Changing a nanobody against a DUF6876 family protein

The target is a DUF6876 family protein from Weeksellaceae, possibly a single domain of it: MTIHLTTTLHHFLQCNHAFWIAEFILLMQSKPEVIAEPFQVWKFLRLPNSLFQIKLEDGNRNIIIIHHKHWEVPSIYECEIWFENNVLYLPHER

The starting nanobody, numbered sequentially rather than by an antibody scheme: QVQLVESGGGLVQAGGSLRLSCAASGFISNINSNAWYRQAPGKEREWVAAIPREGGIIRYADSVKGRFTISRDNAKNTVYLQMNSLKPEDTAVYYCNVAILDDSLDLSPYWGQGTQVTVSA

The predicted pose of the binder on its target:
Amino acid sequence: MTIHLTTTLHHFLQCNHAFWIAEFILLMQSKPEVIAEPFQVWKFLRLPNSLFQIKLEDGNRNIIIIHHKHWEVPSIYECEIWFENNVLYLPHER
Amino acid sequence: QVQLVESGGGLVQAGGSLRLSCAASGFISNINSNAWYRQAPGKEREWVAAIPREGGIIRYADSVKGRFTISRDNAKNTVYLQMNSLKPEDTAVYYCNVAILDDSLDLSPYWGQGTQVTVSA
Repeated sequence: MTIHLTTTLHHFLQCNHAFWIAEFILLMQSKPEVIAEPFQVWKFLRLPNSLFQIKLEDGNRNIIIIHHKHWEVPSIYECEIWFENNVLYLPHER
Repeated sequence: QVQLVESGGGLVQAGGSLRLSCAASGFISNINSNAWYRQAPGKEREWVAAIPREGGIIRYADSVKGRFTISRDNAKNTVYLQMNSLKPEDTAVYYCNVAILDDSLDLSPYWGQGTQVTVSA
């Protein structure tokens, strides 16, 4: 499947060396429980000890997936990214 | 366009090792990252490991962490998966994947043909 990044999101990811976020979200679309959600709210949060929380919610605050990864991402503390209609974008773009 | 060719699969006893290779050709300058996936009979394809081209972190699925190592030789445009301490549950077809971001900001995955790995008890 192909996903589209808005210009705003592309710039944000480039500035933060964080294209792995878009790639992770693309890869997760292969999971039935993920692709079944028409509106996806992806939340990324850095925790202590290089632990990184990745959470997928629907638009109604229901948690679909929650993962914790050991990750060293020096420039990102937290972000929220939305996905719908194969477009990945930042919440303030709506 | 990009073409990916996997190799290095085979039959090995439990506890053994294999090294898979994925050679990329074509328009490879736009590759953002490389990944390995696997698919066991009757199961969905699952992610195994990923290595970014730059600016990111090598990642592994929990089921292979500590046993598998992904690496890349940029001079050969080749990505490797070193698989140690193999278990029968590692039996699957292993696929190489790349993600390419084009000038239209469309991010697309590309897949190799797969290489069979069989681990006997």

All structures and binding changes here are computational predictions, not experimental observations.

1. The first step makes two changes to the nanobody, I57Y and L107Y. Ile57, in CDR2, rests against the target's Trp71 and Glu72. Leu107, in CDR3, pairs backbones with target Ile3 and contacts Ile3, Ala22, Glu23 and Leu26. The variant comes out far behind in the prediction, with no reliable binding pose. A bulky ring may not fit the enclosed spot at 107, though either change could be responsible. The starting design remains the parent sequence.

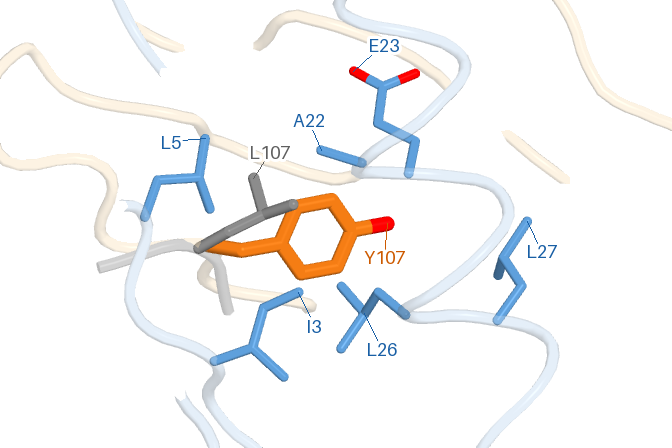
L107Y laid onto the parent's pose near target Ile3, Ala22, Glu23 and Leu26, with the old side chain gray, the new one orange and target residues blue. Only one of the repeated predictions is pictured each time, with dashes for its possible hydrogen bonds; the text counts only contacts that most of the models share.

2. Next come A99Y and D106P, both in CDR3. Ala99 touches target Glu23, while Asp106 lies against target Thr2 and hydrogen-bonds to His4. The prediction puts this pair far behind, again without a dependable pose, and both are dropped. Proline cannot make that side-chain bond and might distort the neighboring backbone pairing, but the two changes are not separated here.

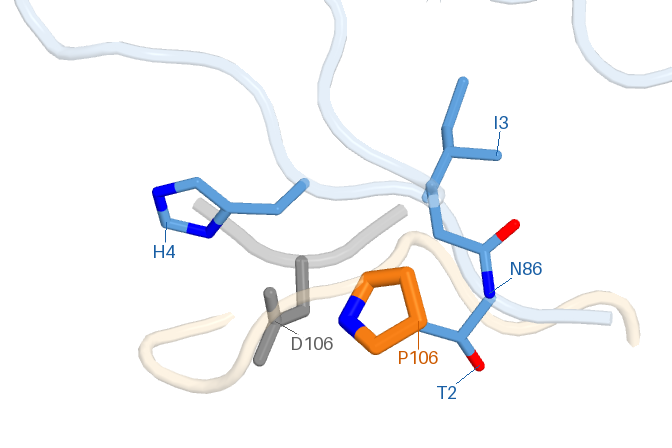
D106P laid onto the parent's pose beside target Thr2, Ile3 and His4.

3. This step combines N32L in CDR1 with G55R in CDR2. Asn32 only grazes target Glu23, as Gly55 does target His17. The variant comes out ahead in the prediction and becomes the parent sequence. Leu32 now lies against target Phe19 and Arg55 against His17, although the binder's Leu107 loses touch with Glu23. Covering an aromatic ring with leucine is a plausible gain, but either change may contribute.

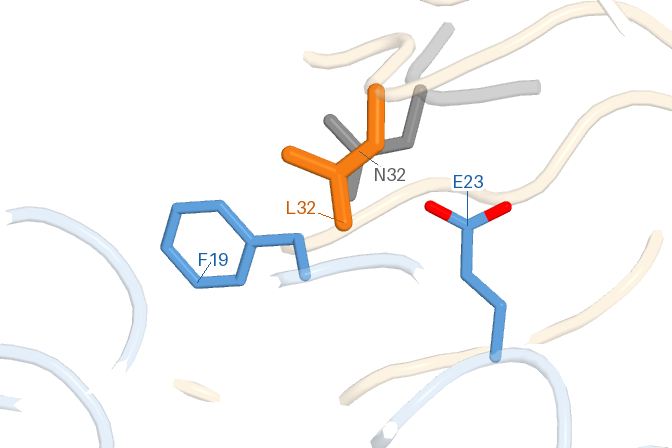
N32L with target Phe19 and Glu23.

4. L105V shortens a CDR3 residue that pairs backbones with target Leu5 and nestles against Leu5, Thr7 and His10. It comes out behind in the prediction and is discarded. Valine keeps the backbone bond and touches Leu5 and His10, but no longer reaches Thr7. The binder's Leu107 regains Glu23, yet the site at 105 seems to need leucine's length.

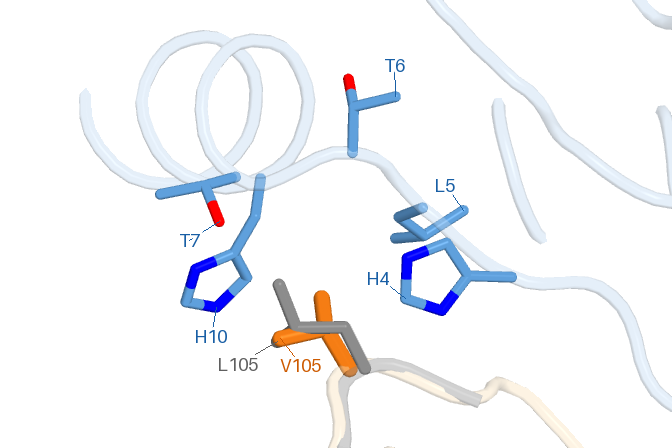
L105V among target Leu5, Thr7 and His10.

5. L105G removes the same leucine side chain from target Leu5, Thr7 and His10 altogether. This too falls behind in the prediction, so Leu105 stays. Only the backbone bond to Leu5 survives, which suggests that the side chain adds something backbone pairing cannot supply.

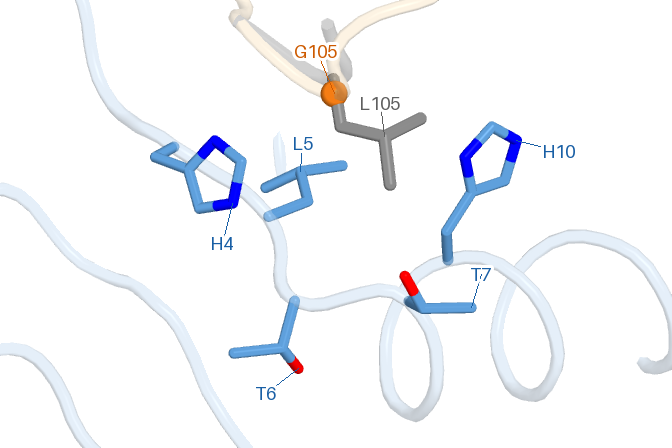
L105G beside target Leu5, Thr7 and His10.

6. R55K exchanges one positive residue for another where Arg55 leans on target His17. The prediction has it level with the parent sequence, which is retained. Lysine makes no lasting target contact, so the His17 contact appears to be worth little at this stage.

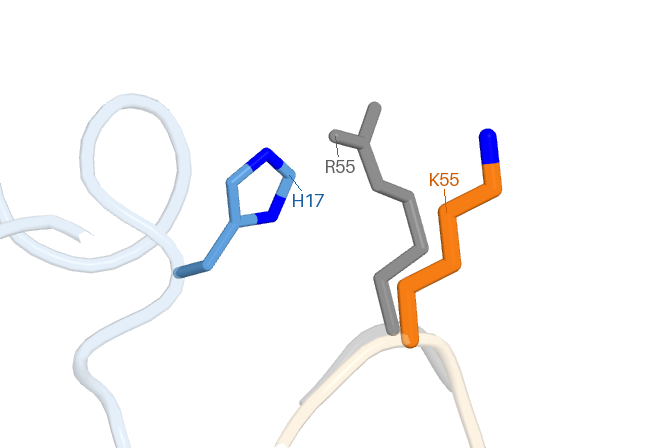
R55K near target His17.

7. S33F and S104T are made together. Ser33, in CDR1, hydrogen-bonds to target Glu23, and Ser104, in CDR3, bonds through its backbone to target His4. The pair comes out behind in the prediction and is set aside. Thr104 preserves its bond, whereas Phe33 merely presses against Glu23, and the binder's Ala99 loses contact with that glutamate. The missing serine hydroxyl is the likelier cause.

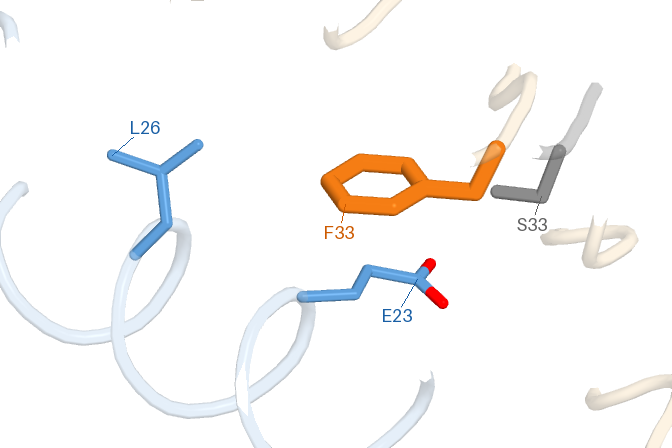
S33F with target Glu23 and Leu26.

8. L32D puts a negative charge where Leu32 meets target Phe19. In the prediction it lands far behind, and leucine is kept. Asp32 still touches Phe19 but sits close to the equally negative target Glu23. Elsewhere, the binder's Leu101 loses target Leu5 and Leu107 picks up Phe19. Charge repulsion, along with a poorer match to the ring, probably explains the drop.

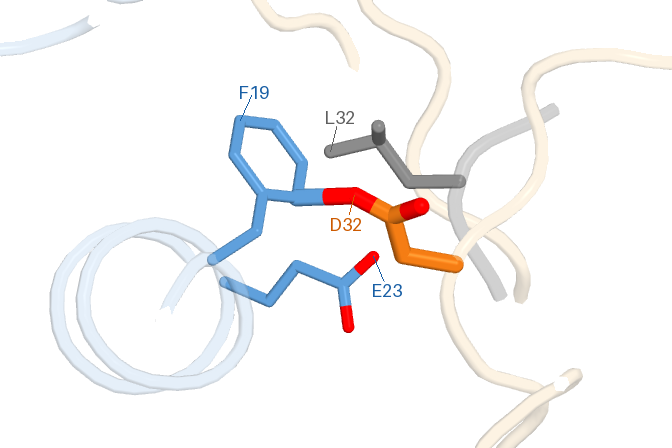
L32D with target Phe19 and Glu23.

9. S33V alone replaces the serine that hydrogen-bonds to target Glu23. The variant comes out behind in the prediction, leaving Ser33 in place. Valine contacts Glu23 but cannot donate a side-chain hydrogen bond. This supports the reading of step 7, since a carboxylate is generally better served by a hydroxyl than by hydrocarbon.

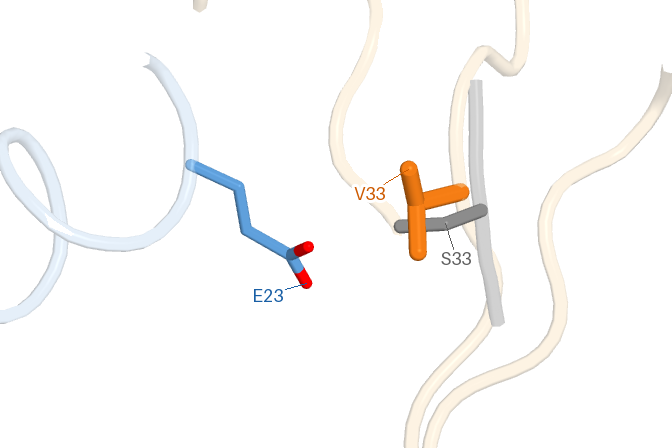
S33V next to target Glu23.

10. I57M changes a CDR2 residue that, in the current parent sequence, rests on target Val73. The predicted result is a tie, and the change is not adopted. Methionine touches the same valine, so either hydrophobic shape seems adequate.

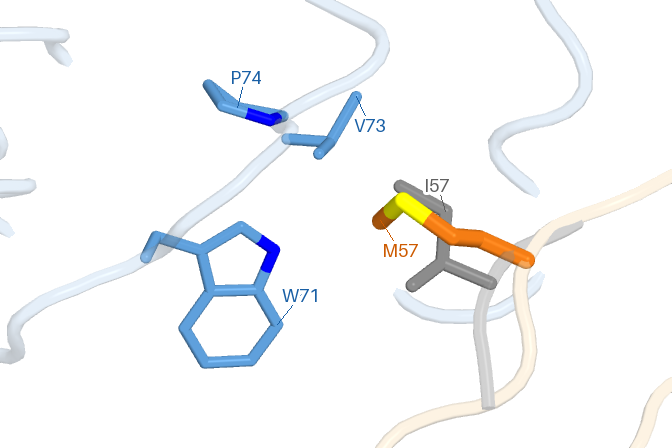
I57M near target Trp71, Val73 and Pro74.

11. D106E lengthens the acidic side chain that touches target Thr2 and hydrogen-bonds to His4. It comes out about even in the prediction, so Asp106 stays. Glutamate keeps both interactions and also lies against His4, with no evident benefit from the extra reach.

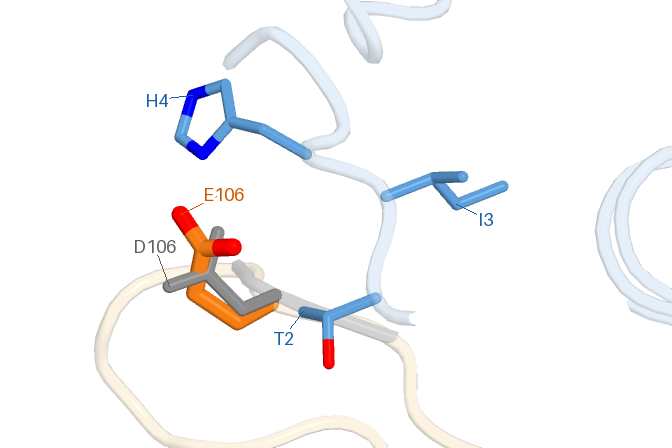
D106E alongside target Thr2, Ile3 and His4.

12. D106N instead removes the charge from that partner of target Thr2 and His4. Again the prediction is level and the parent sequence stands. Asparagine maintains both interactions, while the binder's Asp62 gains contact with target His70. Hydrogen bonding apparently matters more than charge at 106.

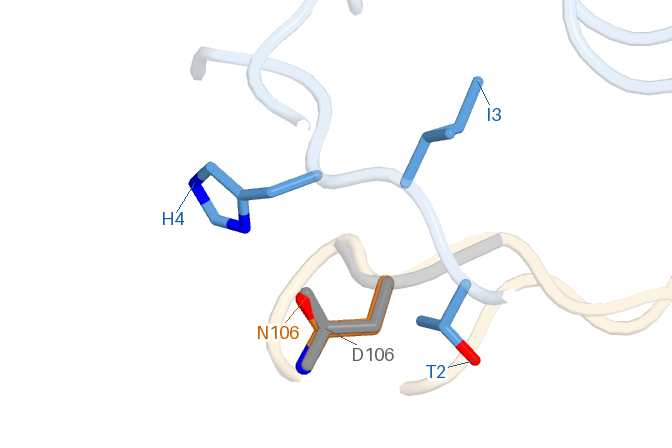
D106N alongside target Thr2, Ile3 and His4.

13. P52Y and P109S replace two prolines. Pro52, in CDR2, has no consistent target contact, and Pro109, in CDR3, touches target Leu26. Together the changes come out ahead in the prediction, and both enter the parent sequence. Tyr52 meets target Trp71, Ser109 keeps Leu26, and the binder's Glu54 now touches and hydrogen-bonds to target His17. Aromatic packing and freer loop backbones could both help, and their shares are unknown.

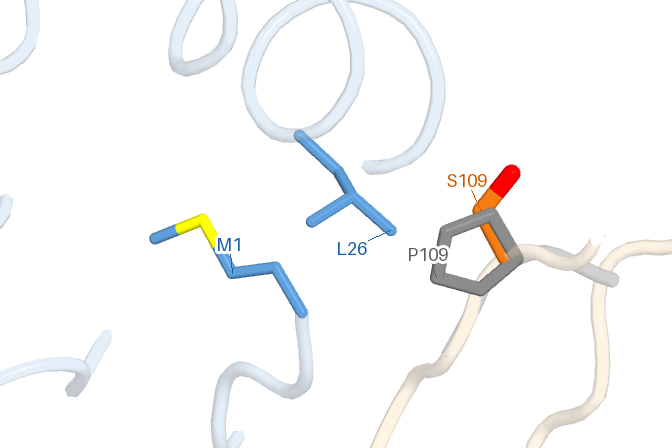
P109S with target Met1 and Leu26.

14. S33L is paired with L105V, altering the hydrogen-bond partner of target Glu23 and the leucine on target Leu5, Thr7 and His10. The combination finishes far behind in the prediction and is dropped. Leu33 touches Glu23 without bonding, Val105 misses Thr7, and the binder's Leu32 loses a contact it had with Glu23. The penalties suggested by steps 4 and 9 probably add up.

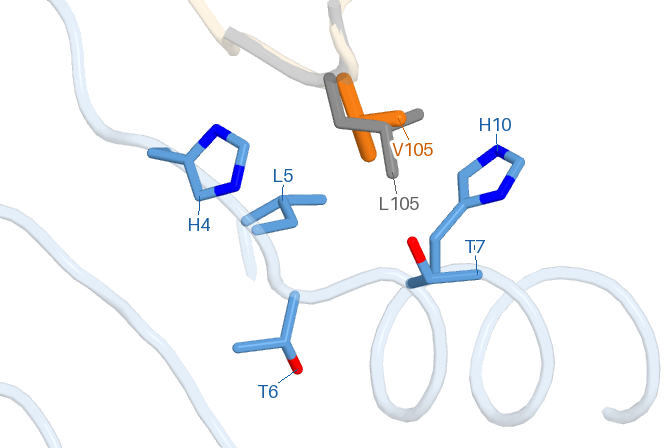
L105V among target Leu5, Thr7 and His10.

15. A99Y returns on its own, enlarging the alanine that touches target Glu23. It comes out ahead in the prediction and joins the parent sequence. Tyr99 lies against target Glu23 and Leu26 and hydrogen-bonds to the Glu23 backbone, while the binder's Arg59 gains a bond to the backbone of target His70. These gains seem to outweigh lost contacts from binder Leu32, Tyr37 and Glu44 to target Glu23, Leu27 and Lys31, respectively, the last a salt bridge. Suspicion for step 2 now falls on D106P, although the parent sequence differed then.

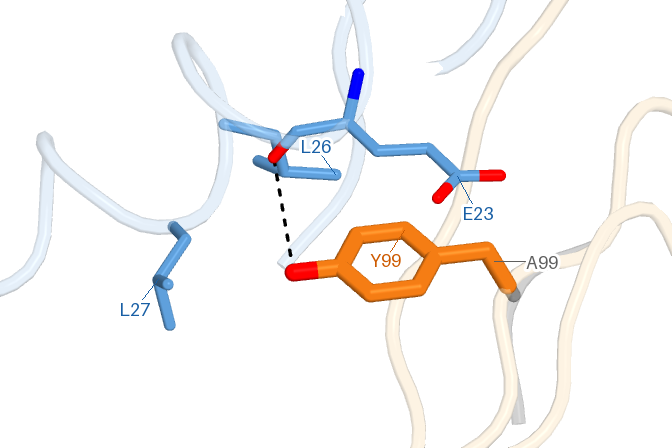
A99Y with target Glu23, Leu26 and Leu27.

16. S33G and Y52F each remove a hydroxyl, from the serine bonded to target Glu23 and the tyrosine on target Trp71. The prediction places the variant far behind, and neither change is kept. Phe52 still meets Trp71 and the binder's Leu107 picks up Glu23, but Gly33 makes no stable contact. Losing the Glu23 bond fits the earlier results at 33, though Y52F may share the cost.

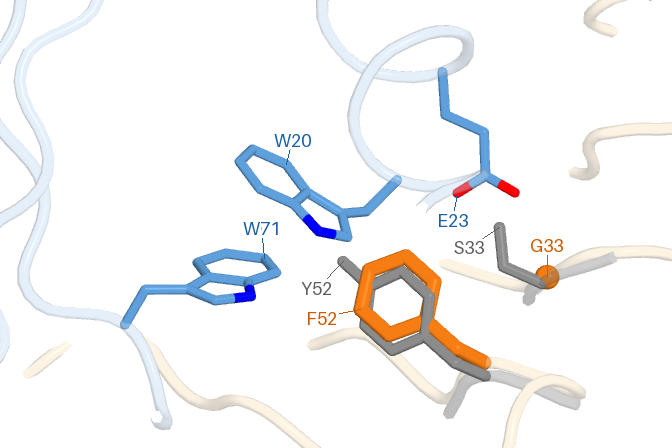
Y52F and S33G with target Trp20, Glu23 and Trp71.

17. L107Y is now combined with S108N. Leu107 pairs backbones with target Ile3 and sits among Ile3, Ala22 and Leu26, while Ser108 hydrogen-bonds to target Thr2. This comes out far behind in the prediction, with no trustworthy pose, so the parent sequence holds. Both variants carrying Tyr107 have lost the pose, which hints at crowding, but neither tests it alone.

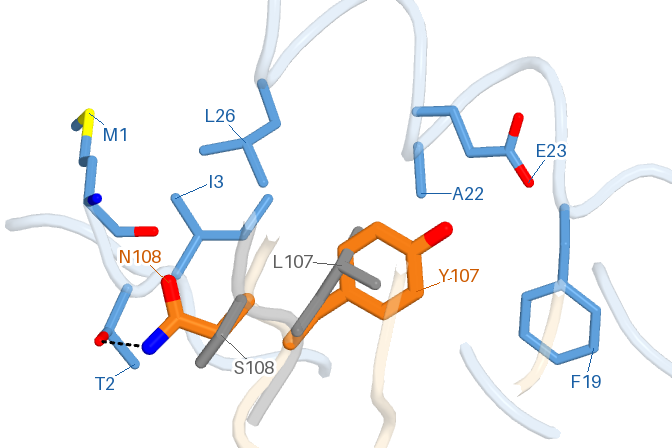
L107Y and S108N with target Thr2, Ile3, Ala22 and Leu26.

18. R55G and S109P restore two starting residues. In the parent sequence, Arg55 touches and hydrogen-bonds to target His17, and Ser109 contacts target Leu26 and pairs backbones with Met1. The reversal comes out behind in the prediction and is not kept. Gly55 loses His17, while Pro109 retains Leu26 but loses the Met1 bond. Proline's lack of a backbone NH may be the larger problem, given how little losing His17 cost in step 6.

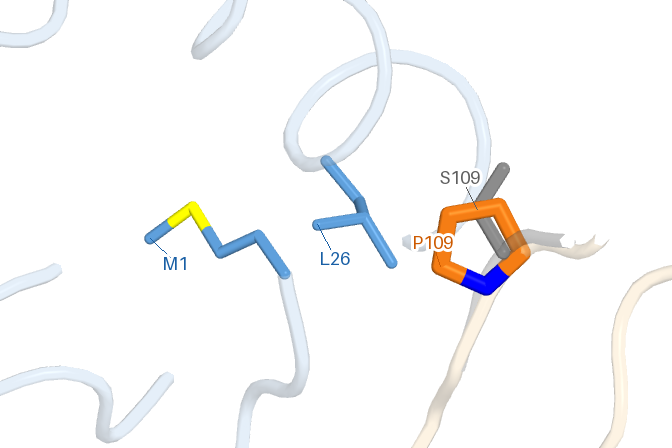
S109P with target Met1 and Leu26.

19. L32Q and Y99L change the leucine on target Phe19 and the tyrosine that contacts target Glu23 and Leu26 and bonds to the Glu23 backbone. The pair falls behind in the prediction and is discarded. Gln32 still touches Phe19, while Leu99 contacts Glu23 and Leu27 without the hydrogen bond. Elsewhere, binder Glu44, Glu54 and Leu107 gain interactions with target Lys31, Ala18 and Phe19, respectively, and Leu101 loses target Leu5. The lost tyrosine bond and a more polar residue on Phe19 could each contribute.

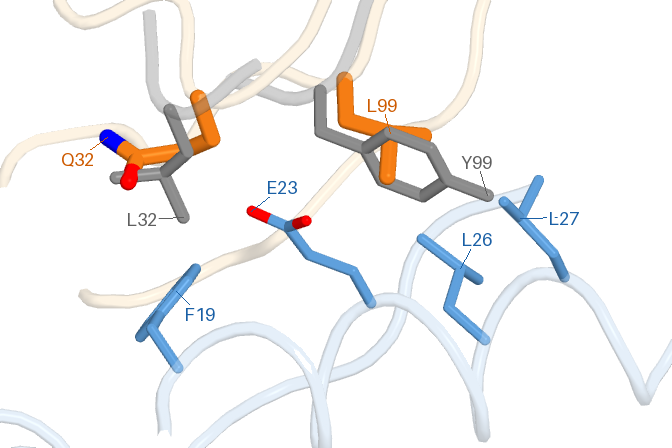
Y99L and L32Q with target Phe19, Glu23, Leu26 and Leu27.

The best design is the parent sequence from step 15, carrying N32L, P52Y, G55R, A99Y and P109S. It comes out far ahead of the start in the prediction, with a confidently modelled interface.

Its sequence is: QVQLVESGGGLVQAGGSLRLSCAASGFISNILSNAWYRQAPGKEREWVAAIYRERGIIRYADSVKGRFTISRDNAKNTVYLQMNSLKPEDTAVYYCNVYILDDSLDLSSYWGQGTQVTVSA

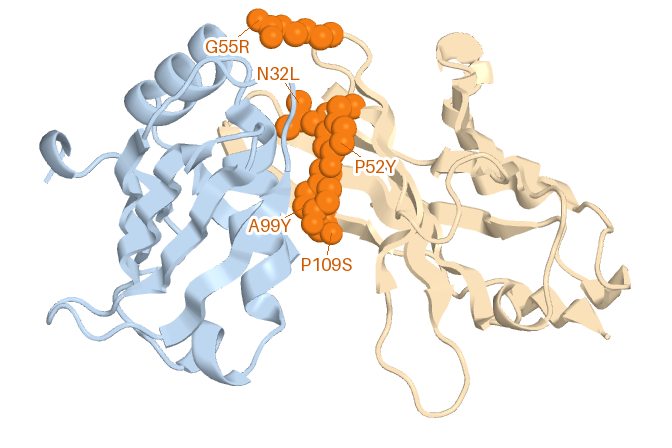
The final complex, with the target pale blue, the binder pale orange and side chains that differ from the start as orange spheres.

The predictions favor a binder whose CDR3 runs along the target's first strand, with backbone bonds from positions 104, 105, 107 and 109 to target His4, Leu5, Ile3 and Met1. Leucine suits 105, where it reaches target Thr7 and His10, and appears to suit 107, between the strand and the helix bearing Ala22 and Leu26. Position 106 accepts Asp, Glu or Asn as a partner for target His4.

On that helix, the predictions favor serine at binder position 33 to hydrogen-bond with target Glu23, tyrosine at 99 to bond with its backbone and cover Leu26, and leucine at 32 against Phe19. In CDR2, the best design places a tyrosine at 52 on target Trp71, though its separate value is untested. Positions 55 and 57 tolerate the conservative changes tried.

The predictions most clearly disfavor a negative charge at binder position 32, loss of the hydroxyl at 33 and a shorter side chain at 105. Tyrosine at 107 and proline at 106 or 109 also look best avoided, although those changes were only made alongside others.